Substitutions in a minibinder against a halobacterial intracellular proteinase inhibitor

Target, an intracellular proteinase inhibitor from Halobacteria: MRRIYESEALRRDDDDPFSPNESDTADGSHVNWTNVSHALFPSSLRARAIAVDVETDKSRYAPDEPVRFQATFRNRLPLPVSLVTETPLRWTWTVDGLPEASEVYEPPEPKRTRFDFARSERKRFHRRWPQRIREREDEWRAADPGEHTITVRIGAVDGADHLVAEETFTVER

Starting binder, 65 residues: GGHLSKEDYDRLERARREAGIDKGNNSIPAILAVLRVLLQLWQDNDFHPEIIQMVQDWIAYLEAQ

Here is the predicted structure of the unmutated complex.
Amino acid sequence: MRRIYESEALRRDDDDPFSPNESDTADGSHVNWTNVSHALFPSSLRARAIAVDVETDKSRYAPDEPVRFQATFRNRLPLPVSLVTETPLRWTWTVDGLPEASEVYEPPEPKRTRFDFARSERKRFHRRWPQRIREREDEWRAADPGEHTITVRIGAVDGADHLVAEETFTVER
Amino acid sequence: GGHLSKEDYDRLERARREAGIDKGNNSIPAILAVLRVLLQLWQDNDFHPEIIQMVQDWIAYLEAQ
Repeated sequence: MRRIYESEALRRDDDDPFSPNESDTADGSHVNWTNVSHALFPSSLRARAIAVDVETDKSRYAPDEPVRFQATFRNRLPLPVSLVTETPLRWTWTVDGLPEASEVYEPPEPKRTRFDFARSERKRFHRRWPQRIREREDEWRAADPGEHTITVRIGAVDGADHLVAEETFTVER
Repeated sequence: GGHLSKEDYDRLERARREAGIDKGNNSIPAILAVLRVLLQLWQDNDFHPEIIQMVQDWIAYLEAQ
């Protein structure tokens, strides 16, 4: 079970019968559009080309009702863009500032990893949060009633401050 | 979102070669020459206004160097 999202469900919105990166070969008659894109735009500007969004399935939840949310990352350029992330996770989520809803989160080993976007590509990732906060290795508490915020972030080595979105929702009593 | 035609990509490729970027020329004038062609192509194809503005801002930044 590795990648949570590998569906390219939104390629049809592109309307483009021509993919700039399909001909990334050494035969000399084709253009490596990723190299062109990277020559024109530095890494920090490439980060600004990616739109980040997060959306919960509801705005209000019963206690202990799973909160389902969707992160969407979209390359706004008609050229390929490749980001370099600090870790293989590529992106992370937090609940009320806690990575993966954990007070004892252990981040993965740093490993610069590519996160590639085809022209105008949209990536979608689904997660669920069962309203539990991990306090220790084997100890959890229920989330309190009230307002909570999910934040998603692409962990790019450059420009990461532009790659953040958040969504607020309410847990009822 | 919008897209570029094959002819548009051919124009962009020609501009890249004329500027010498395909041979490693990364000077600001060379980058600007290609960015201006790209911007014109995107404006002619009614690309998303926020992306047009981002490229315009980048060009303005480079011109101020």

The site on the target is largely hydrophobic. It comprises the helical residues W33, V36, L40, L45 and A49 and the loop residues V31, F41, P42, L77 and P78, together with the positively charged R48, R74 and R76. The binder has three helices: helix 1 faces target V31, W33 and V36, helix 2 reaches L40, F41, L77 and P78, and helix 3 extends from R76 to L40.

Every structure and binding outcome here is computed by a predictive model, and is a plausible estimate rather than a measurement. Each trial modifies the baseline, meaning the best design so far, and substitutions always refer to the binder.

Trial 1. The Y9->I/M54->Y variant is dropped, with far worse predicted binding than the starting design. In the baseline, Y9 on helix 1 rests against target F18, P20 and W33 and hydrogen-bonds to the backbone of P78, while M54 on helix 3 meets target L45 and R48. Isoleucine cannot supply that hydrogen bond, and tyrosine is stiffer and bulkier than methionine. The variant cannot be placed reliably on the target, and either substitution could be responsible.

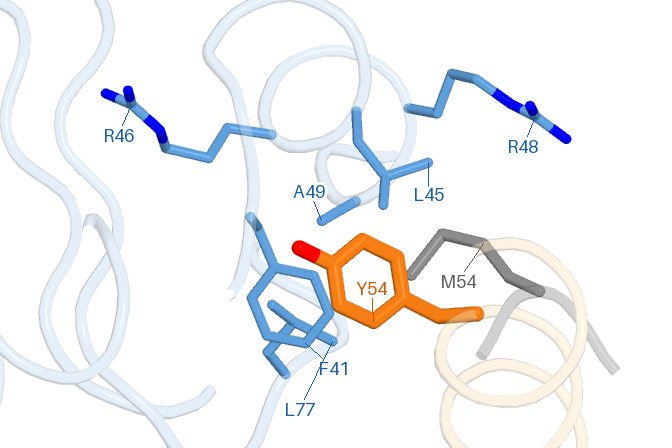
M54->Y overlaid on the baseline pose near target L45 and R48, with the old side chain gray, the new one orange and target residues blue. These views use one predicted model apiece and draw its polar contacts as dashes; the discussion ignores those that don't recur across predictions.

Trial 2. The I51->W variant is compared with the baseline, and its predicted binding is far worse. I51, on helix 3, lies against target R76 and L77. No dependable bound structure emerges with tryptophan, possibly because its large ring does not fit beside this target loop.

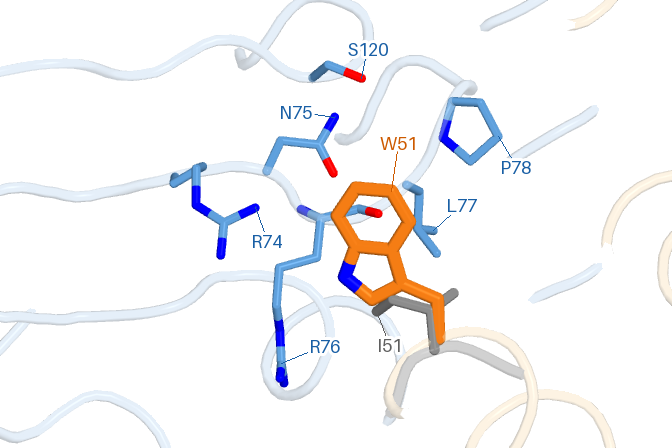
I51->W overlaid on the baseline pose near target R76, L77 and P78.

Trial 3. The modelled grip of the Y9->E/W58->A variant loosens sharply. W58, on helix 3, covers target F41, P42 and L45 and hydrogen-bonds to the backbone of L40. Alanine removes that ring, while glutamate at binder position 9 brings a charge toward target F18 and W33. Both are plausible liabilities, but the bound arrangement is uncertain and their effects cannot be separated.

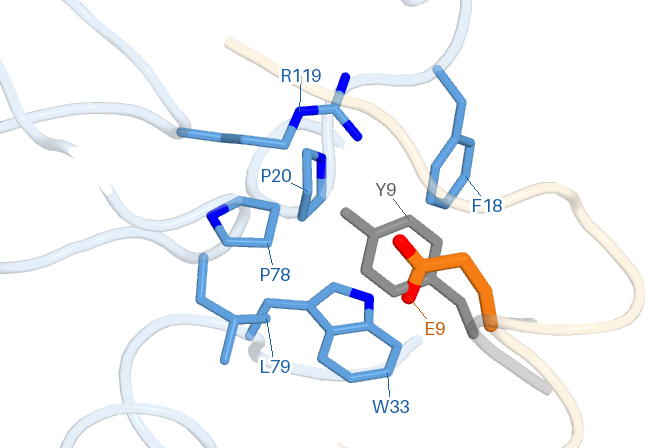
Y9->E overlaid on the baseline pose near target F18, P20, W33 and P78.

Trial 4. W58->L appears to impair predicted binding severely. Leucine is hydrophobic, but it lacks both the flat ring that covers target F41, P42 and L45 and the NH group that bonds to the L40 backbone. The variant has no reliable placement, which suggests that hydrophobicity alone is insufficient here.

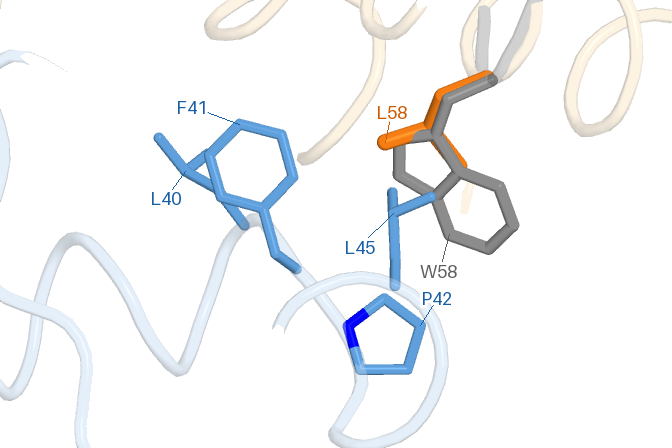
W58->L overlaid on the baseline pose near target L40, F41, P42 and L45.

Trial 5. The M54->D variant is dropped, as it is expected to bind far worse. Methionine contacts target L45 and R48. Aspartate could in principle pair with that arginine, but no trustworthy complex forms in the model. A likely cost is the exchange of a long nonpolar side chain for a short, charged one beside target L45.

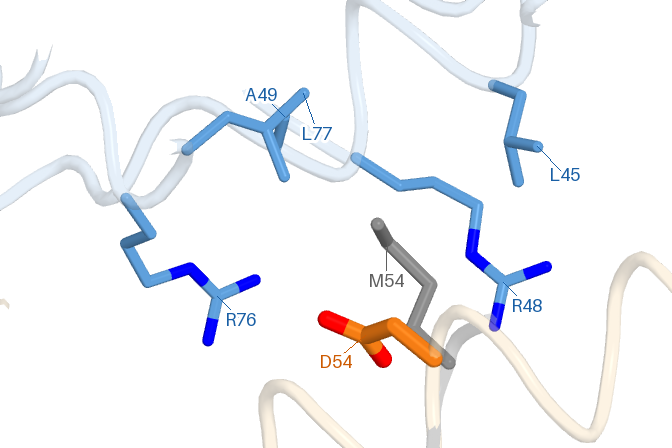
M54->D overlaid on the baseline pose near target L45, R48 and A49.

Trial 6. Set against the baseline, the R16->V variant is predicted to bind far better and is carried forward. Arginine at this helix 1 position touches target V36, whereas valine meets both V36 and W33. Binder E13, I21 and I31 also gain contacts with target W33, V36 and L40, respectively, although binder I51 loses target L77. A compact nonpolar residue probably lets the binder settle more closely onto this hydrophobic helix.

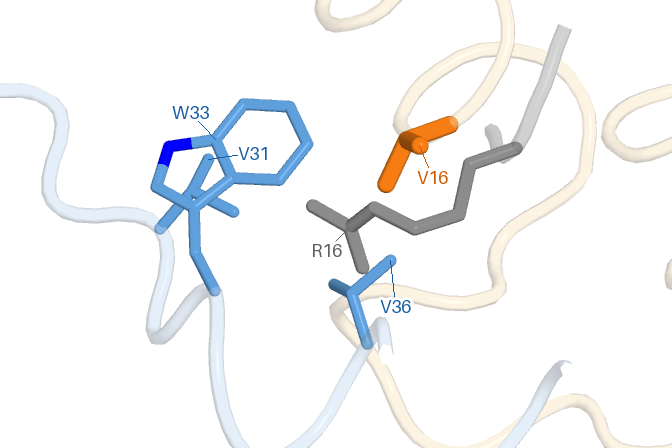
R16->V beside target V31, W33 and V36.

Trial 7. The predicted grip of the I51->H variant loosens greatly. Isoleucine now sits against target A49 and R76. Histidine keeps the R76 contact and adds hydrogen bonds to target R76 and the R48 backbone, but it gives up A49, and binder M54 leaves target F41. The new bonds apparently do not repay the cost of placing a polar ring here.

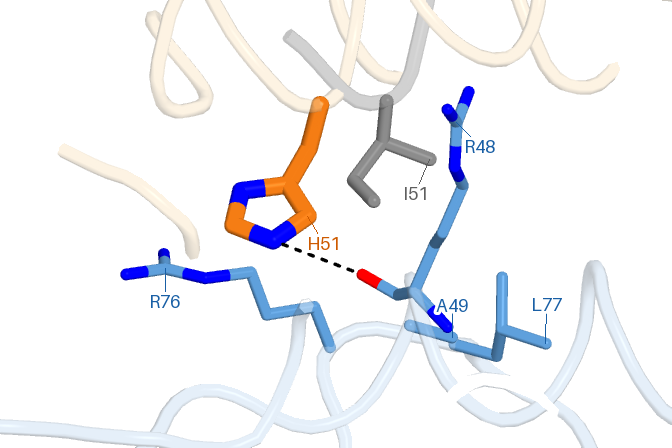
I51->H beside target R48, A49, R76 and L77.

Trial 8. R17->K/I51->A appears to have little effect on predicted binding, and the baseline stands. R17, on helix 1, hydrogen-bonds to the side chain and backbone of target S29 and contacts V31; lysine only grazes these residues. Alanine at binder position 51 keeps target R76 but loses A49, and binder E50 adds packing against R76. Unless the substitutions offset each other, neither the S29 bonds nor the full bulk of isoleucine is essential.

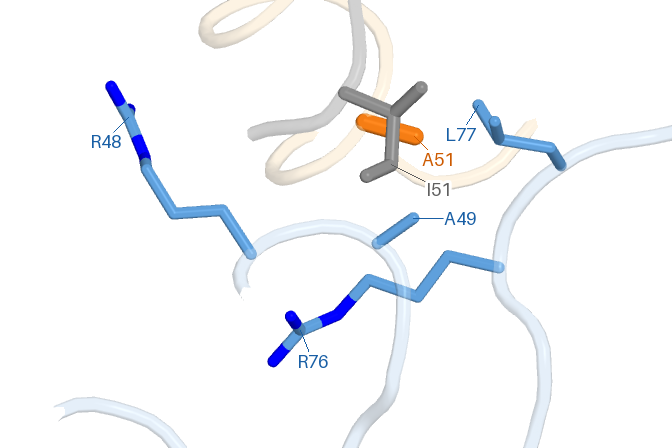
I51->A beside target R48, A49, R76 and L77.

Trial 9. The A33->R variant brings no predicted gain or loss and is not retained. Neither residue at this helix 2 position makes a lasting contact with the target, which probably explains why the added size and charge are tolerated.

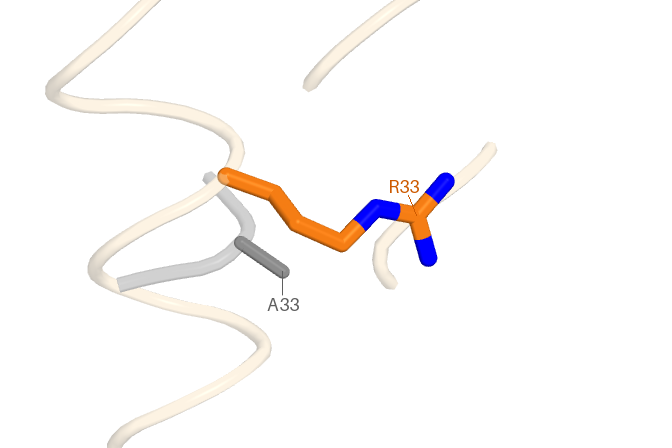
A33->R, with no target residue near enough to be drawn.

Trial 10. The L38->F/M54->Y variant is weighed against the baseline, and its computed binding is far worse. On helix 2, L38 touches target F41, and phenylalanine extends to P78 and L79 as well. Tyrosine at binder position 54 keeps target L45 and R48 and hydrogen-bonds to the latter, but both it and binder V55 lose target F41. The added rings may disturb packing around F41. M54->Y also occurs in trial 1, but neither trial isolates it.

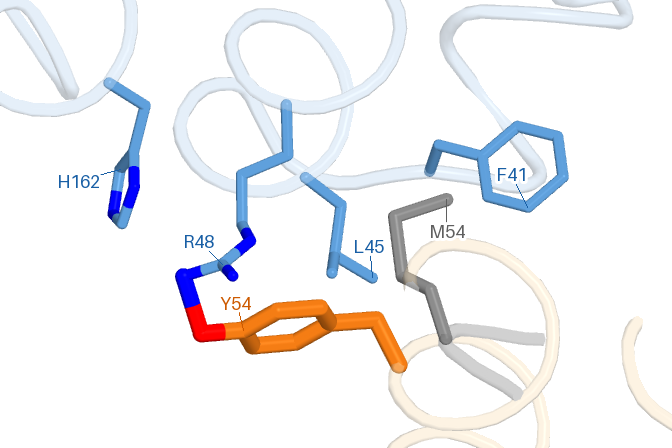
M54->Y beside target F41, L45 and R48.

Trial 11. The modelled grip of the W58->H variant neither tightens nor loosens, so tryptophan stays. Histidine loses target F41 but preserves the contacts with P42 and L45 and the hydrogen bond to the L40 backbone. Elsewhere, binder I51 regains target L77 and binder H48 loses target R76. The contrast with leucine, tested on the earlier baseline, suggests that a ring able to donate a hydrogen bond is what matters.

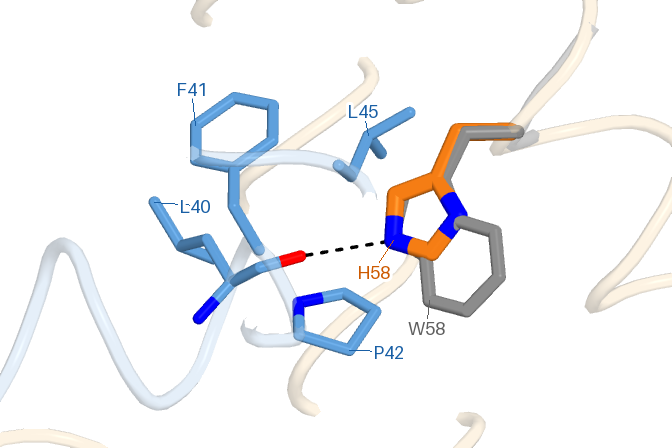
W58->H near target L40, F41, P42 and L45, with the baseline binder overlaid on the new pose.

Trial 12. I31->M appears to leave predicted binding unchanged and is not adopted. Both side chains reach target L40 from helix 2, although binder M54 loses target F41 in the variant. Either nonpolar shape seems adequate here.

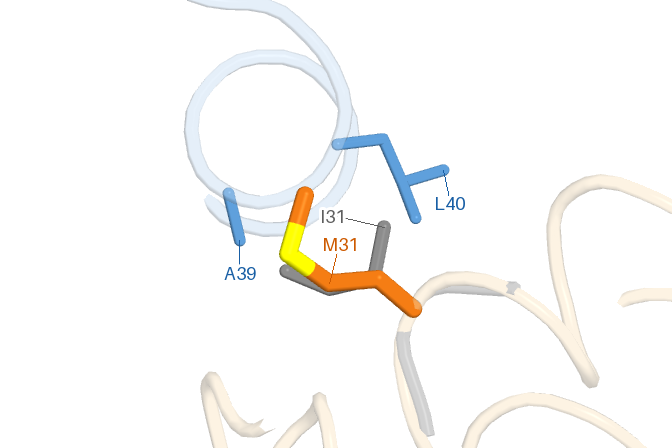
I31->M beside target A39 and L40.

Trial 13. The I51->D/W58->H variant is dropped, with worse predicted binding. Aspartate forms a salt bridge with target R76 but loses A49, while histidine keeps the bond to target L40 and loses P42. Binder M54 shifts from target F41 to A49, binder V55 also loses F41, and binder H48 loses R76. Since W58->H alone is neutral, the aspartate is the likelier cause.

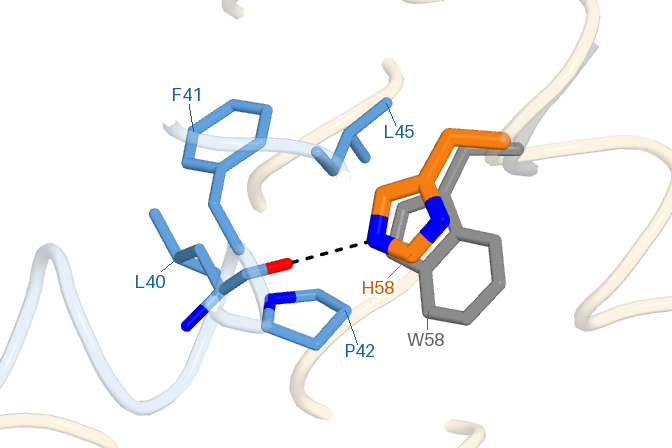
W58->H beside target L40, F41, P42 and L45.

Trial 14. R17->M/H48->E appears to improve predicted binding, and both substitutions enter the baseline. Methionine gives up the hydrogen bonds to target S29 and only brushes V31. In the loop before helix 3, H48 rests against target R76, whereas glutamate forms salt bridges with both R74 and R76. Binder E13 gains a hydrogen bond to the target H30 backbone, and binder V16 and I51 gain target V31 and L77, respectively, while binder M54 and W58 lose target F41. Charge pairing is an attractive explanation, but neither substitution is tested alone.

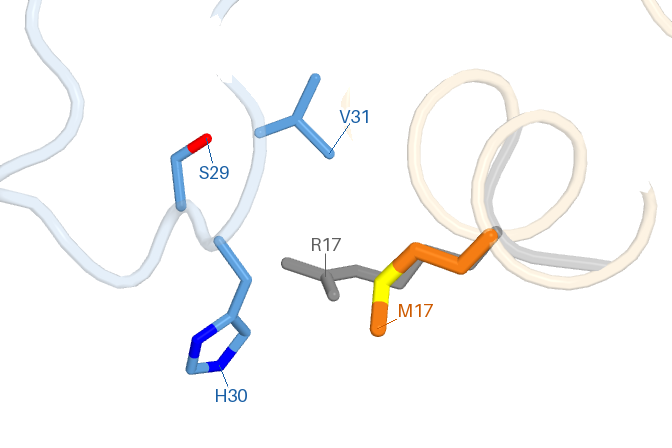
R17->M beside target S29, H30 and V31.

Trial 15. The predicted grip of the E50->M variant is about the same, and glutamate stays. On helix 3, a salt bridge to target R76 gives way to packing against the same residue. Binder M54 regains target F41, and binder E13 loses its bond to target H30. This salt bridge seems dispensable, perhaps because binder E48 already pairs with the nearby arginines.

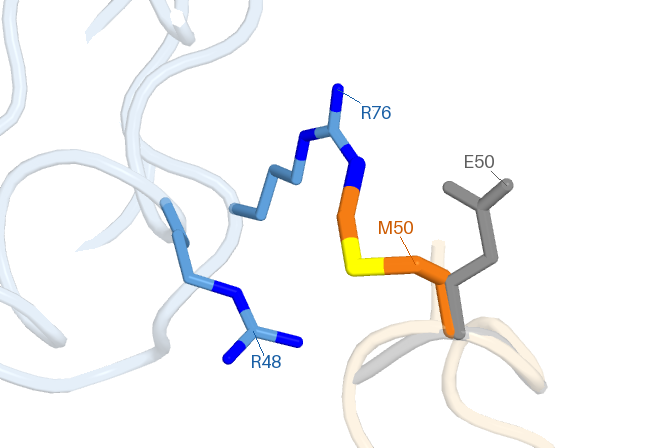
E50->M near target R48 and R76, with the baseline binder overlaid on the new pose.

Trial 16. V34->M appears to make no real difference to computed binding and is set aside. Methionine, like valine, meets target L40 from helix 2. Binder E48 and M54 gain packing against target R76 and F41, while binder Y9 and E13 lose their hydrogen bonds to the target backbone. These changes may roughly cancel.

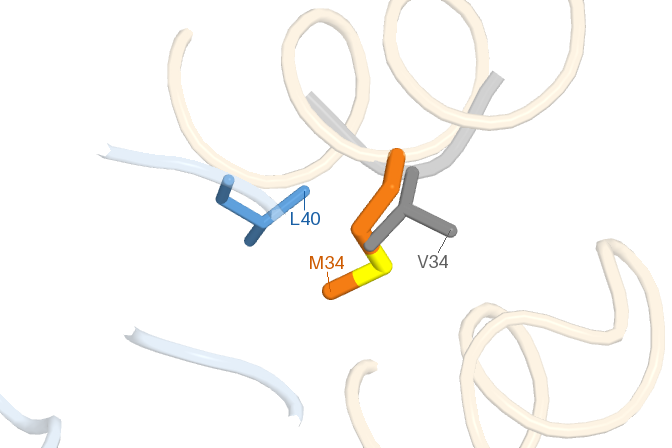
V34->M beside target L40.

Trial 17. The I51->E variant is dropped, as it is predicted to bind far worse. Glutamate forms salt bridges with target R74 and R76 but loses isoleucine's contact with L77. The binder shifts on the target: its Y9 and E13 lose their bonds to the target backbone, and its V16 leaves target V31. As with histidine and aspartate, new polar interactions at position 51 seem to come at the expense of the wider fit.

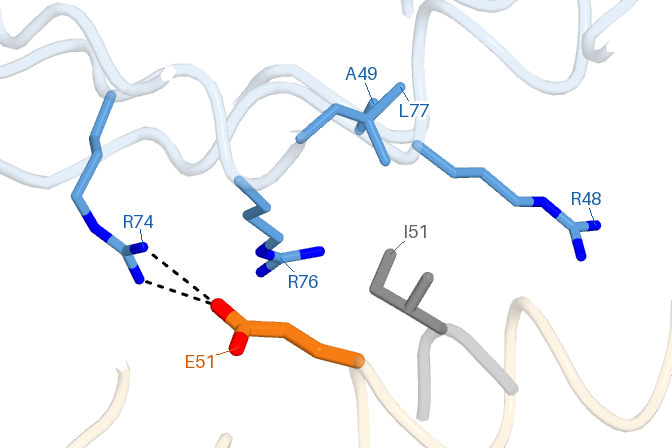
I51->E beside target A49, R74, R76 and L77.

Trial 18. Compared with the baseline, the W42->M variant has far better predicted binding and is kept. On helix 2, methionine touches target L77 and P78 just as tryptophan does, so the local contacts do not explain the gain. Elsewhere, binder I51 regains target A49, and binder M54 and W58 regain target F41. The slimmer, flexible side chain may allow helix 3 to seat more closely.

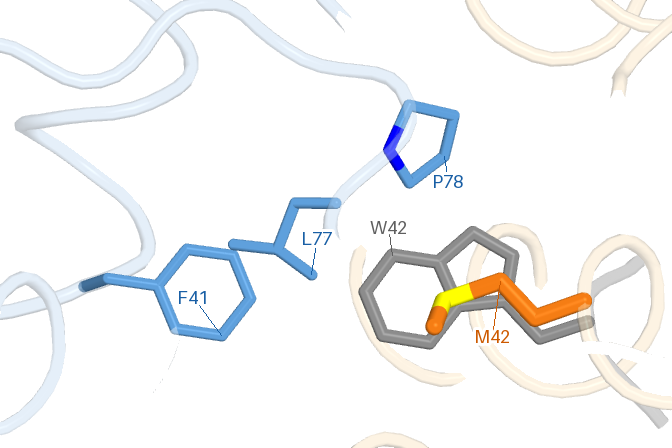
W42->M beside target F41, L77 and P78.

The best design overall comes from trial 18 and carries R16->V/R17->M/W42->M/H48->E. It is predicted to bind far better than the start, and its interface is modelled with confidence.

Final binder: GGHLSKEDYDRLERAVMEAGIDKGNNSIPAILAVLRVLLQLMQDNDFEPEIIQMVQDWIAYLEAQ

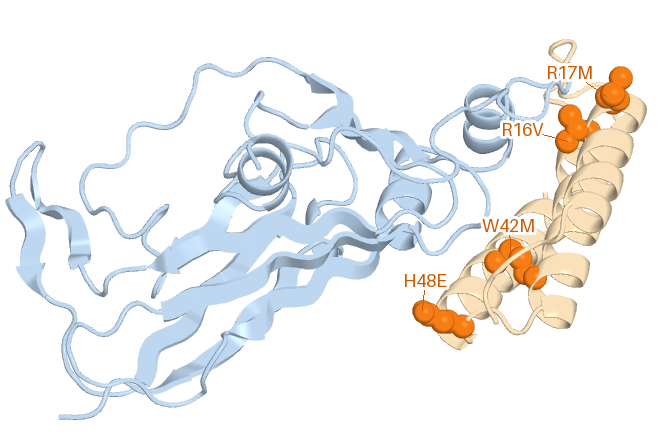
The final complex, with the target pale blue, the binder pale orange and the side chains that differ from the start as orange spheres.

Against this target, the predictions favor a closely fitted hydrophobic face. Binder I31, V34, L35, L38, M54 and V55 cover target L40 and F41, with methionine tolerated at 31 or 34. The large gains come from a compact nonpolar residue at binder position 16, against target W33 and V36, and a flexible one at 42, against target L77 and P78. Binder position 58 favors a ring that hydrogen-bonds to the target L40 backbone, either tryptophan or histidine, and position 51 favors a nonpolar side chain of modest size. Methionine at 54 and tyrosine at 9 are worth retaining, although Y9 is only ever changed alongside another residue. Glutamate at binder position 48, facing target R74, is favored in combination with methionine at 17.

On the binder, the predictions disfavor arginine at 16, tryptophan at 42, bulky or polar residues at 51, aspartate at 54, leucine at 58, and the pairing of phenylalanine at 38 with tyrosine at 54. Added salt bridges and hydrogen bonds do not by themselves improve predicted binding: acidic residues suit binder positions 48 and 50, but not the neighboring packing positions 51 and 54.